# Tuning an antibody against a BLUF domain protein

The target is a BLUF domain-containing protein from an unclassified Paracoccus. The antibody's site consists mainly of two helices and the loop between them.

Target sequence: MECAFLLYKSRTGVQPRSAECSDILASARRRNEELHLSGYLHLEDGQFYQWLEGPEAALNQVAALIEADPRHYDMTYLWRGTQPQRMFGDWHMGFGSADPGTLFDWVVRSGVTVGDVAGFARGLLGFMLAGARQQQG

Starting antibody Fv: VH: QVQLQQSAAELARPGASVKMSCKASGYTFTEHFMHWVKQRPGQGLEWIGYIDPSTGYTEYNQNFKDKTTLTADKSSSTAYMQLNSLTSEDSAVYYCARPDPENKRDYWGQGTLVTVSA VL: DIVLTQSPASLAVSLGQRATISCRASESLLFNGVNYLNWFQQTPGQPPKLLIYGASKLASGVPARFSGSGSGTDFSLNIHPMEEDDTAMYFCQQALDYPMTFGGGTKLEIK

The predicted pose of the binder on its target:
């Protein structure tokens, strides 16, 4: 069974160590467990970056909820599609945050430029996977 | 140990094609982009392009787009670069390189020398 | 294409002294607070090796005697103290826009 996925960015006033951020994560993890979704949320420089994956119908329902969530704005999808299997199967919602510029430093070291939208999305996935691995070990 | 082992030097005639390889070991081949770089003797470095081995997606320097084809074979963990319609300007060392942003370093193959001679 | 101009083309420095290599970009490499400039070292007969990324950040395993500075269009690589192993070609490289480009290189030698 193929796994649907999405990747988006958005702007937010939420701070990484705030109660609001903790509430977002707790809610996301509960919902993802119930709906068999997995993913990773990165917060840096007033922006959310999120990968979500799982059953297509569930993913579309949660995407609609994310689009309506007032805790962020200016949401832009970077990548959507299907894939053979999950990338974050061990995570209902992984989380990371970093100082401004950390993501861009990492993506540039992947060998992509600012204007390479497809390369950026792929590099961002790699960044999130590295973050998840570092938290496990 | 991460290693990038490139194929042997090539001697070719003008107008011919060559296909060189870059065999990766010591890491998960599909998790990292593979870049290719040209270096002519006494000249600087030129970026050719990259391939994402997981999807086959490529980006090319426009100057090389009609000259080169980048491919990858997941089953053998090998990236390939084919050069077409060779001229003397294609005589150079060609490197494959794998950035490793997680570990803040890079890995390079030893280079493949291509010599185009009439 | 973004042109990178390195100077000097060749530099000889006494052991223990400071070597400074300049890289000037034809347009600003600063985007969202990040400078998209890297420095590479290439010893004779070897492939290039990453030294500095993001203008000033040391790559893994690079000695602290290497440092990078600058922003926008003007960047420098410093080596202090100069050691015998530092004899090499040095290249700056921009990753802001395609095609990614390199400076012409600086040959660094022991005086």
């Amino acid at each position: 069974m193929e796994c649907a996925f999405l990747l988006y960015k958005s702007r937010t006033g939420v701070q990484p160590r705030s109660a609001e951020c903790s509430d977002i994560l707790a809610s996301a993890r509960r919902r993802n467990e119930e709906l068999h979704l997995s993913g990773y949320l990165h917060l840096e420089d007033g922006q959310f970056y999120q990968w979500l994956e799982g059953p297509e119908a569930a993913l579309n329902q949660v995407a609609a909820l994310i689009e309506a969530d007032p805790r962020h704005y200016d949401m832009t999808y970077l990548w959507r599609g299907t894939q053979p299997q999950r990338m974050f199967g061990d995570w209902h919602m992984g989380f990371g945050s970093a100082d401004p510029g950390t993501l861009f430093d990492w993506v540039v070291r992947s060998g992509v430029t600012v204007g390479d939208v497809a390369g950026f999305a792929r590099g961002l996935l790699g960044f999130m996977l590295a973050g998840a691995r570092q938290q496990q070990g | 140990q991460v290693q990038l082992q490139q194929s042997a030097a090539e001697l070719a005639r003008p107008g011919a094609s060559v296909k060189m390889s870059c065999k990766a070991s010591g890491y998960t081949f599909t998790e990292h982009f593979m870049h290719w770089v040209k270096q002519r003797p006494g000249q600087g470095l030129e970026w050719i392009g990259y391939i994402d081995p997981s999807t086959g997606y490529t980006e090319y320097n426009q100057n090389f787009k009609d000259k080169t084809t980048l491919t990858a074979d997941k089953s053998s963990s090998t990236a390939y670069m084919q050069l077409n319609s060779l001229t003397s300007e294609d005589s150079a060392v060609y490197y494959c390189a794998r950035p490793d942003p997680e570990n803040k370093r890079d890995y390079w193959g030893q280079g493949t020398l291509v010599t185009v001679s009439a | 294409d973004i042109v990178l101009t390195q100077s000097p083309a060749s530099l000889a420095v006494s052991l223990g002294q400071r070597a400074t290599i300049s890289c000037r970009a034809s347009e600003s490499l600063l985007f969202n607070g990040v400078n998209y400039l890297n420095w590479f070292q290439q010893t004779p007969g070897q492939p290039p090796k990453l030294l500095i990324y993001g203008a000033s950040k040391l790559a893994s395993g690079v000695p602290a005697r290497f440092s990078g500075s600058g922003s926008g269009t003007d960047f420098s690589l410093n080596i202090h103290p100069m050691e015998e192993d530092d004899t090499a070609m040095y290249f700056c490289q921009q990753a802001l826009d395609y095609p990614m480009t390199f400076g012409g290189g600086t040959k660094l030698e022991i005086k």

All structures and binding outcomes here are computed predictions, not measurements. Antibody residues are marked heavy-chain or light-chain and numbered sequentially along each chain; the residues they contact belong to the target. Each variant is made from and compared with the reference, the best design so far.

## Variant 1

Heavy-chain P99 rests against R109 and S110, while light-chain L96 touches V114 and shares a backbone hydrogen bond with it. What happens to binding with heavy-chain P99->F + light-chain L96->N?

Prediction: It likely drops sharply. No reliable pose emerges, and neither mutation can be blamed alone.

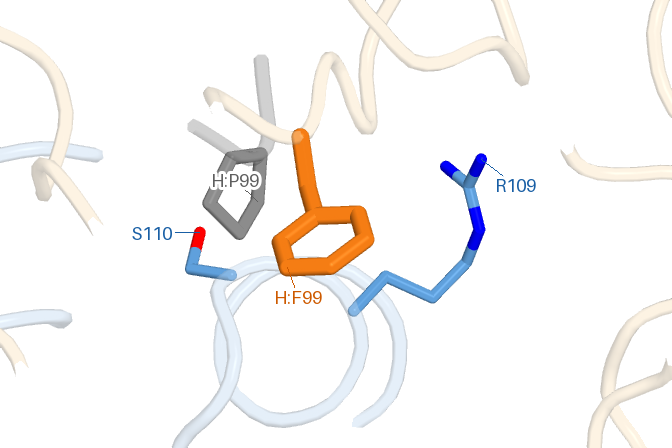
Heavy-chain P99->F beside target R109 and S110, with the old side chain gray, the new one orange and target residues blue. In every panel, a dashed line is a polar contact in that particular model; the text counts only contacts that most of the models share.

## Variant 2

Heavy-chain H35 hydrogen-bonds to the S110 backbone and touches G111. What is the effect of H35->N on binding?

Prediction: Negative, and strongly so. The antibody cannot be placed with confidence, so contacts offer no explanation.

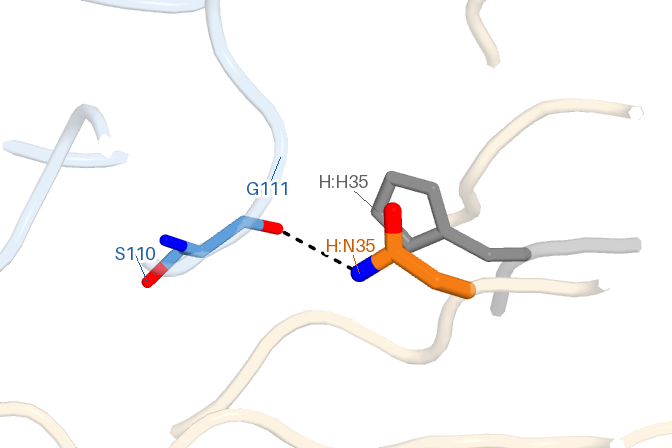
Heavy-chain H35->N beside target S110 and G111.

## Variant 3

Heavy-chain Y50 lies against V112 and hydrogen-bonds to D116. Is the Y50->D variant a poorer binder than the reference?

Prediction: Yes, far poorer, with no dependable pose. Losing the ring and placing a negative charge near D116 probably both hurt.

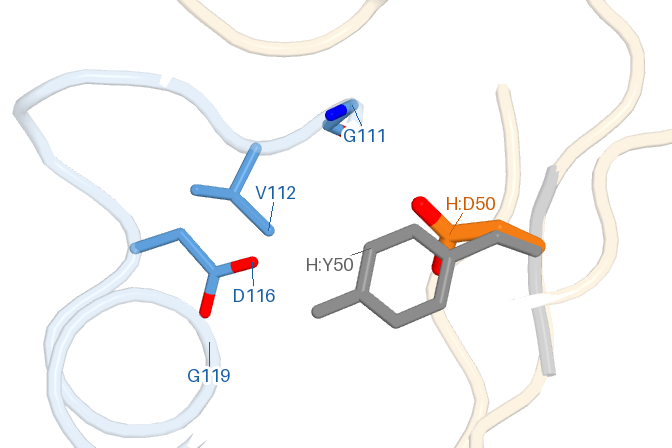
Heavy-chain Y50->D, laid onto the earlier pose, near target V112 and D116.

## Variant 4

Heavy-chain P99 contacts R109 and S110, and light-chain V34 contacts G101. How does heavy-chain P99->R + light-chain V34->I affect the thermodynamic favourability of binding?

Prediction: It falls steeply, and the pose is uncertain. Arginine may crowd the site and repel R109, though its effect is not isolated.

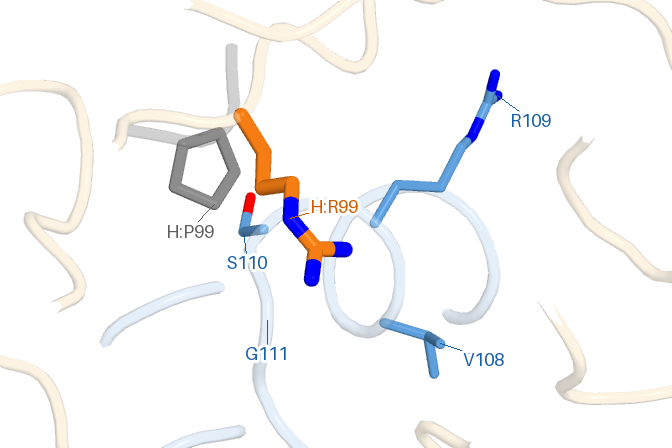
Heavy-chain P99->R beside target V108 through G111.

## Variant 5

Light-chain Y53, in the framework, leans on R109. Does the Y53->S variant outperform the reference at binding?

Prediction: No, they perform alike, and the starting design remains the reference. Serine still touches R109, as heavy-chain K104 now does, suggesting that the ring is dispensable.

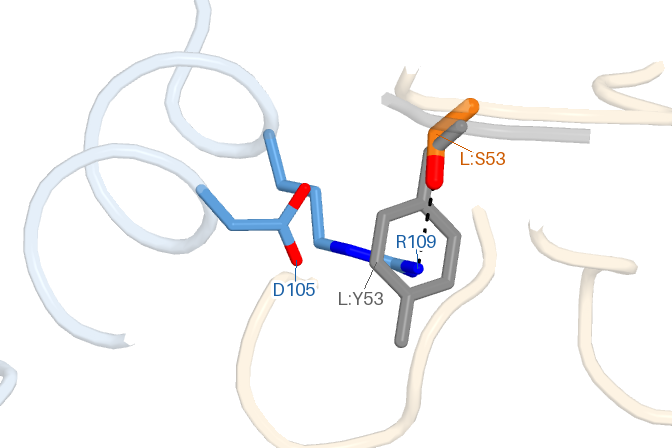
Light-chain Y53->S near target D105 and R109.

## Variant 6

Light-chain N32, in CDR-L1, sits against F104. Does N32->R improve binding over the reference?

Prediction: Yes, binding improves, and this becomes the reference. Arginine keeps the F104 contact but approaches the positive R11. The heavy-chain T30 backbone bonds to R122 and light-chain M100 reaches V112, while heavy-chain F33 and H35 lose S110. These mixed changes leave the gain unexplained.

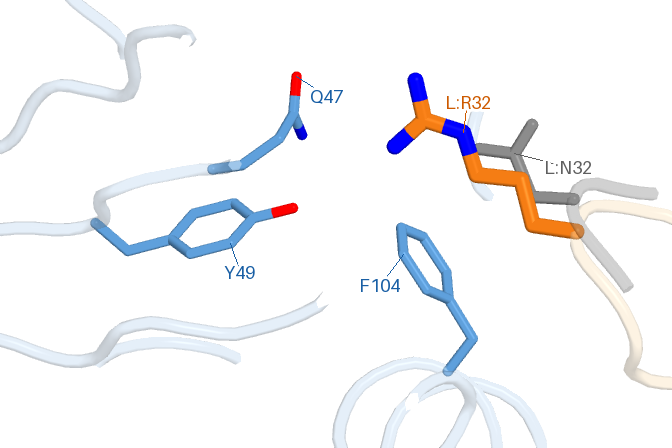
Light-chain N32->R near target Q47, Y49 and F104.

## Variant 7

Light-chain Y36 contacts V108 and V114. What happens to binding in the Y36->F variant?

Prediction: It likely rises greatly, and the mutation is kept. Phenylalanine adds F104 and V107 to those contacts, while light-chain F31 reaches F104 and light-chain V34 reaches D105. Without a polar hydroxyl to bury, the ring probably settles better into this hydrophobic patch.

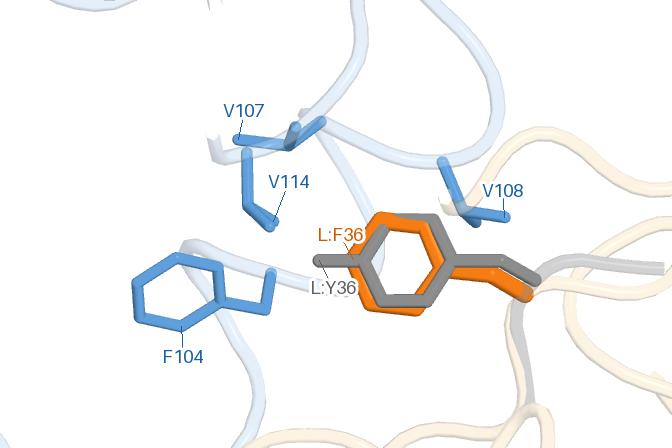
Light-chain Y36->F among target F104, V107, V108 and V114.

## Variant 8

In this reference, heavy-chain P99 touches S110 and light-chain L37 grazes V108. Light-chain R32 now forms a salt bridge with D45, hydrogen-bonds to Q47 and touches F104. What is the effect of heavy-chain P99->I + light-chain R32->F + light-chain L37->F on binding?

Prediction: Strongly negative, with no trustworthy pose. Phenylalanine cannot make arginine's polar contacts, and replacing proline may reshape CDR-H3, but the causes cannot be separated.

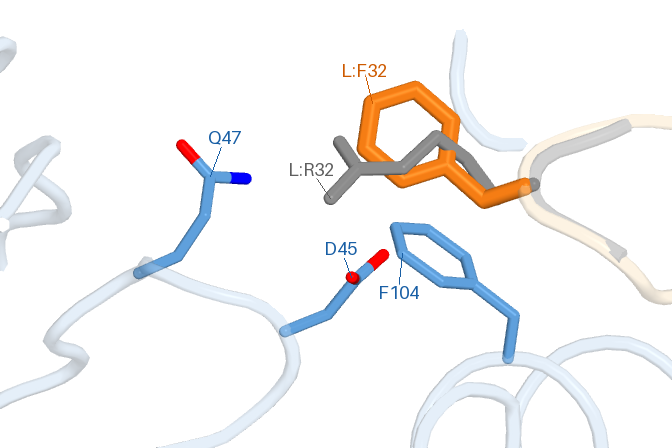
Light-chain R32->F near target D45, Q47 and F104.

## Variant 9

Heavy-chain S54, in CDR-H2, hydrogen-bonds to R122. Is the S54->T variant a poorer binder than the reference?

Prediction: No, an equivalent one, and the reference stands. Threonine keeps a hydroxyl and the same bond, which probably explains the tie.

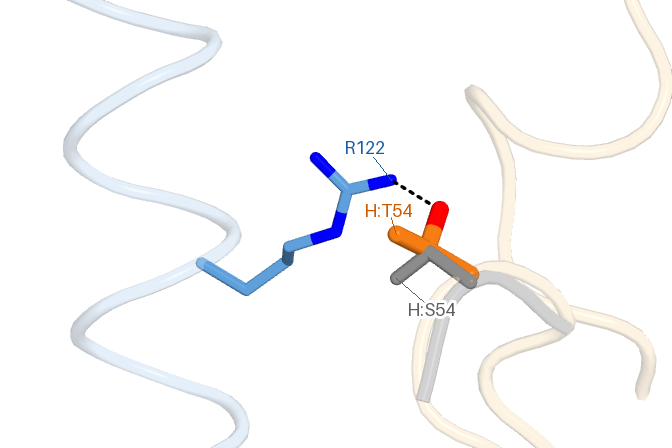
Heavy-chain S54->T beside target R122.

## Variant 10

Heavy-chain Y50 touches V112, light-chain F31 touches F104 and V114, and light-chain Y98 touches T113 and D116. Both tyrosines hydrogen-bond to D116. How does heavy-chain Y50->W + light-chain F31->Y + light-chain Y98->N affect the favourability of binding?

Prediction: It goes up, and all three are carried forward. Tryptophan lies against G119 and R122 instead, the new tyrosine keeps its predecessor's contacts, and asparagine hydrogen-bonds to T113 and D116. Heavy-chain T30 and S54 lose their bonds to R122. The broader ring and the amide may outweigh this, though neither is tested alone.

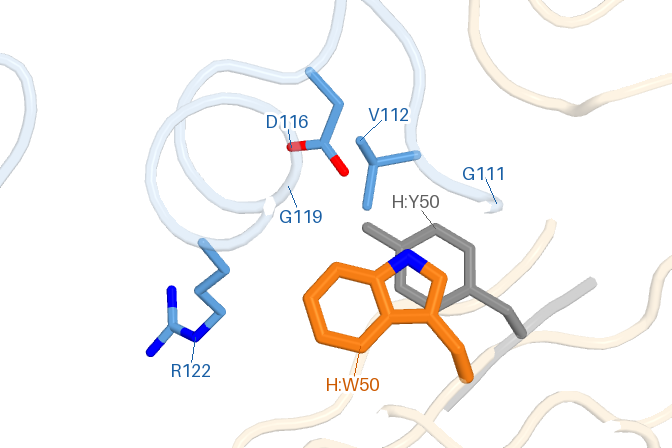
Heavy-chain Y50->W near target V112, D116, G119 and R122.

## Variant 11

Heavy-chain H35 now hydrogen-bonds to the G111 backbone. Light-chain R32 engages D45, Q47 and F104, close to R11. Does heavy-chain H35->E + light-chain R32->T outperform the reference?

Prediction: No, they bind alike, so neither is kept. Glutamate touches G111 and threonine touches F104, without the former polar bonds. A new backbone bond from light-chain A95 to V114 and relief from R11 repulsion may compensate.

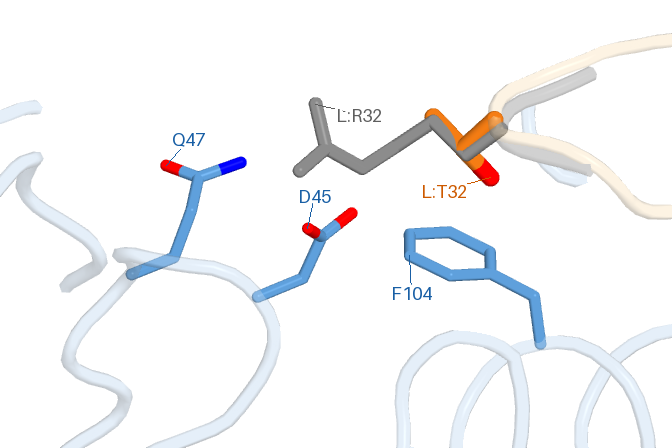
Light-chain R32->T near target D45, Q47 and F104.

## Variant 12

Heavy-chain P101 contacts W106, R109 and S110, while heavy-chain E102 touches W106 and A130 and forms a salt bridge with R133. Light-chain L96 makes backbone bonds with V114 and G115. Does heavy-chain P101->L + heavy-chain E102->R + light-chain L96->S improve binding?

Prediction: No, binding declines severely, leaving no credible pose. Charge reversal beside R133 is a plausible cause, although the other mutations may contribute.

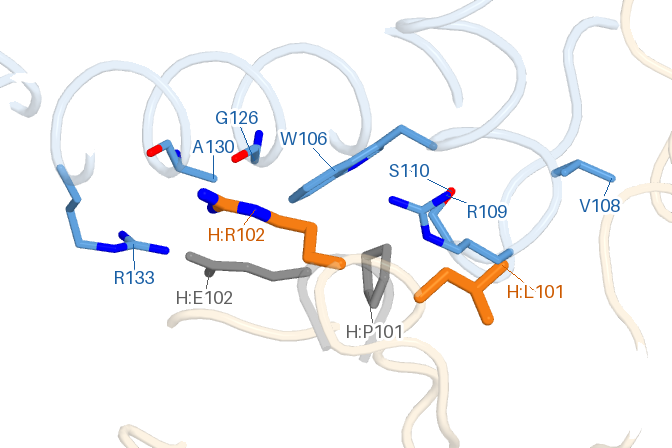
Heavy-chain P101->L + E102->R, laid onto the earlier pose, near target W106, R109, A130 and R133.

## Variant 13

Heavy-chain Y57 rests on A118 and R122. What happens to binding with Y57->F?

Prediction: It likely stays put, and the reference is unchanged. Phenylalanine retains both contacts, so the hydroxyl seems to add little.

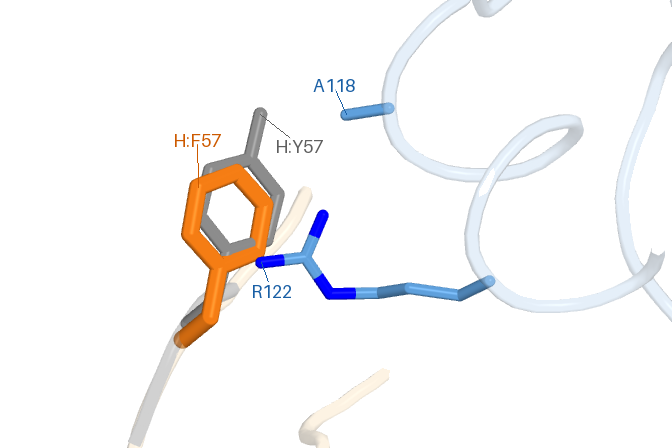
Heavy-chain Y57->F beside target A118 and R122.

## Variant 14

Heavy-chain W50 covers G119 and R122, while heavy-chain K104 and light-chain Y53 touch R109. What is the effect of heavy-chain W50->F + heavy-chain K104->Q + light-chain Y53->W on binding?

Prediction: Negative, so the reference holds. Phenylalanine contacts V112 instead, both other positions retain R109, and the new tryptophan adds D105 and V108. Light-chain N98 loses hydrogen bonds to T113 and D116. That loss and the reduced packing at G119 and R122 may explain the decline.

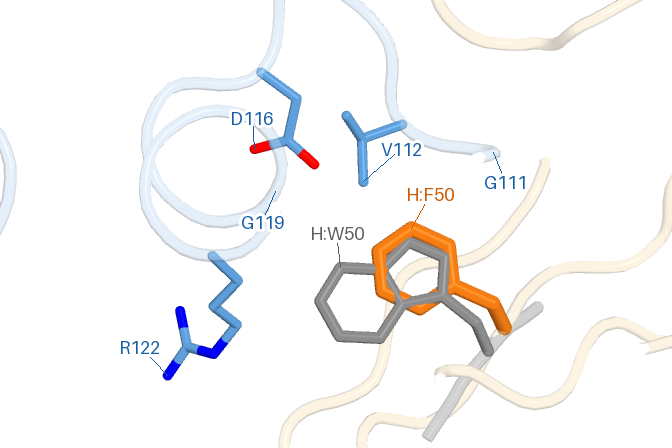
Heavy-chain W50->F near target V112, G119 and R122.

## Variant 15

Heavy-chain H35 touches G111 and bonds to its backbone, and light-chain L96 makes backbone bonds with V114 and G115. Is the heavy-chain H35->S + light-chain L96->Y variant a poorer binder?

Prediction: No, a better one, and both mutations are kept. Serine only brushes G111, and tyrosine retains just the G115 bond. Heavy-chain F33 trades R122 for G111, heavy-chain W50 gains A118, and light-chain Y53 gains V108. This repacking may help, but neither mutation can take sole credit.

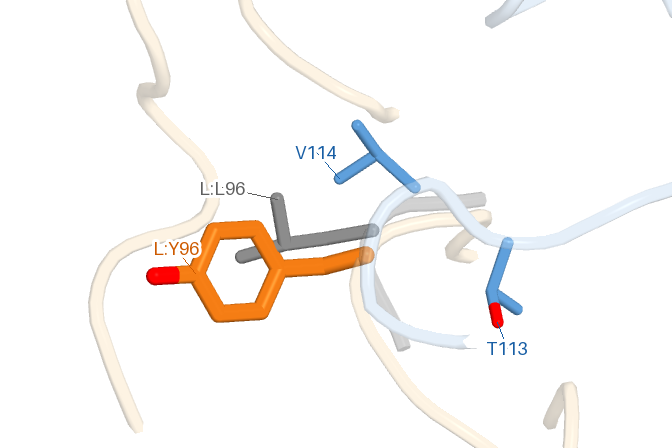
Light-chain L96->Y beside target T113 and V114.

## The resulting design

Variant 15 is the overall best, predicted to bind far better than the start. It carries heavy-chain H35->S + Y50->W and light-chain F31->Y + N32->R + Y36->F + L96->Y + Y98->N.

Final sequence: VH: QVQLQQSAAELARPGASVKMSCKASGYTFTEHFMSWVKQRPGQGLEWIGWIDPSTGYTEYNQNFKDKTTLTADKSSSTAYMQLNSLTSEDSAVYYCARPDPENKRDYWGQGTLVTVSA VL: DIVLTQSPASLAVSLGQRATISCRASESLLYRGVNFLNWFQQTPGQPPKLLIYGASKLASGVPARFSGSGSGTDFSLNIHPMEEDDTAMYFCQQAYDNPMTFGGGTKLEIK

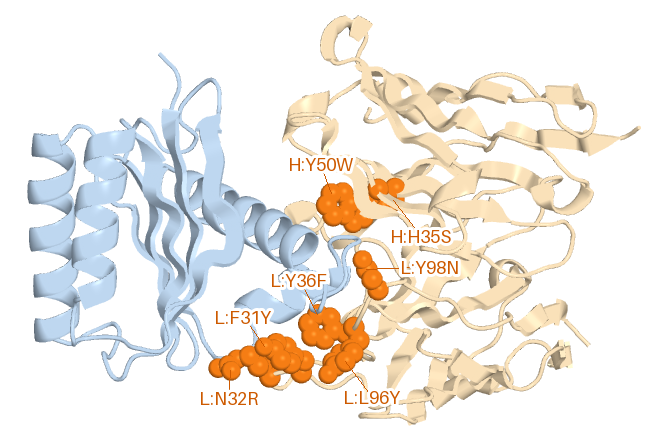
The final complex, with the target pale blue, the antibody pale orange and side chains that differ from the start as orange spheres.

## What this target wants

The predictions most clearly favour phenylalanine at light-chain 36, against the hydrophobic patch of F104, V107, V108 and V114. They also prefer arginine to asparagine at light-chain 32, near D45, though threonine ties in one combination. Combined mutations suggest a broad ring at heavy-chain 50 for G119 and R122, and a hydrogen-bonding amide at light-chain 98 for T113 and D116.

Heavy-chain 35 appears context-dependent: asparagine alone fares badly, yet serine does well alongside light-chain Y96, whose backbone holds the target loop. The single mutations at heavy-chain 54 and 57 and light-chain 53 change little.

The predictions favour keeping heavy-chain P99 and P101 against the stretch from W106 to G111, and acidic heavy-chain E102 opposite R133, although these are only mutated in combinations. They argue against aspartate at heavy-chain 50 and, more tentatively, against bulky residues at heavy-chain 99 or a positive charge facing R133.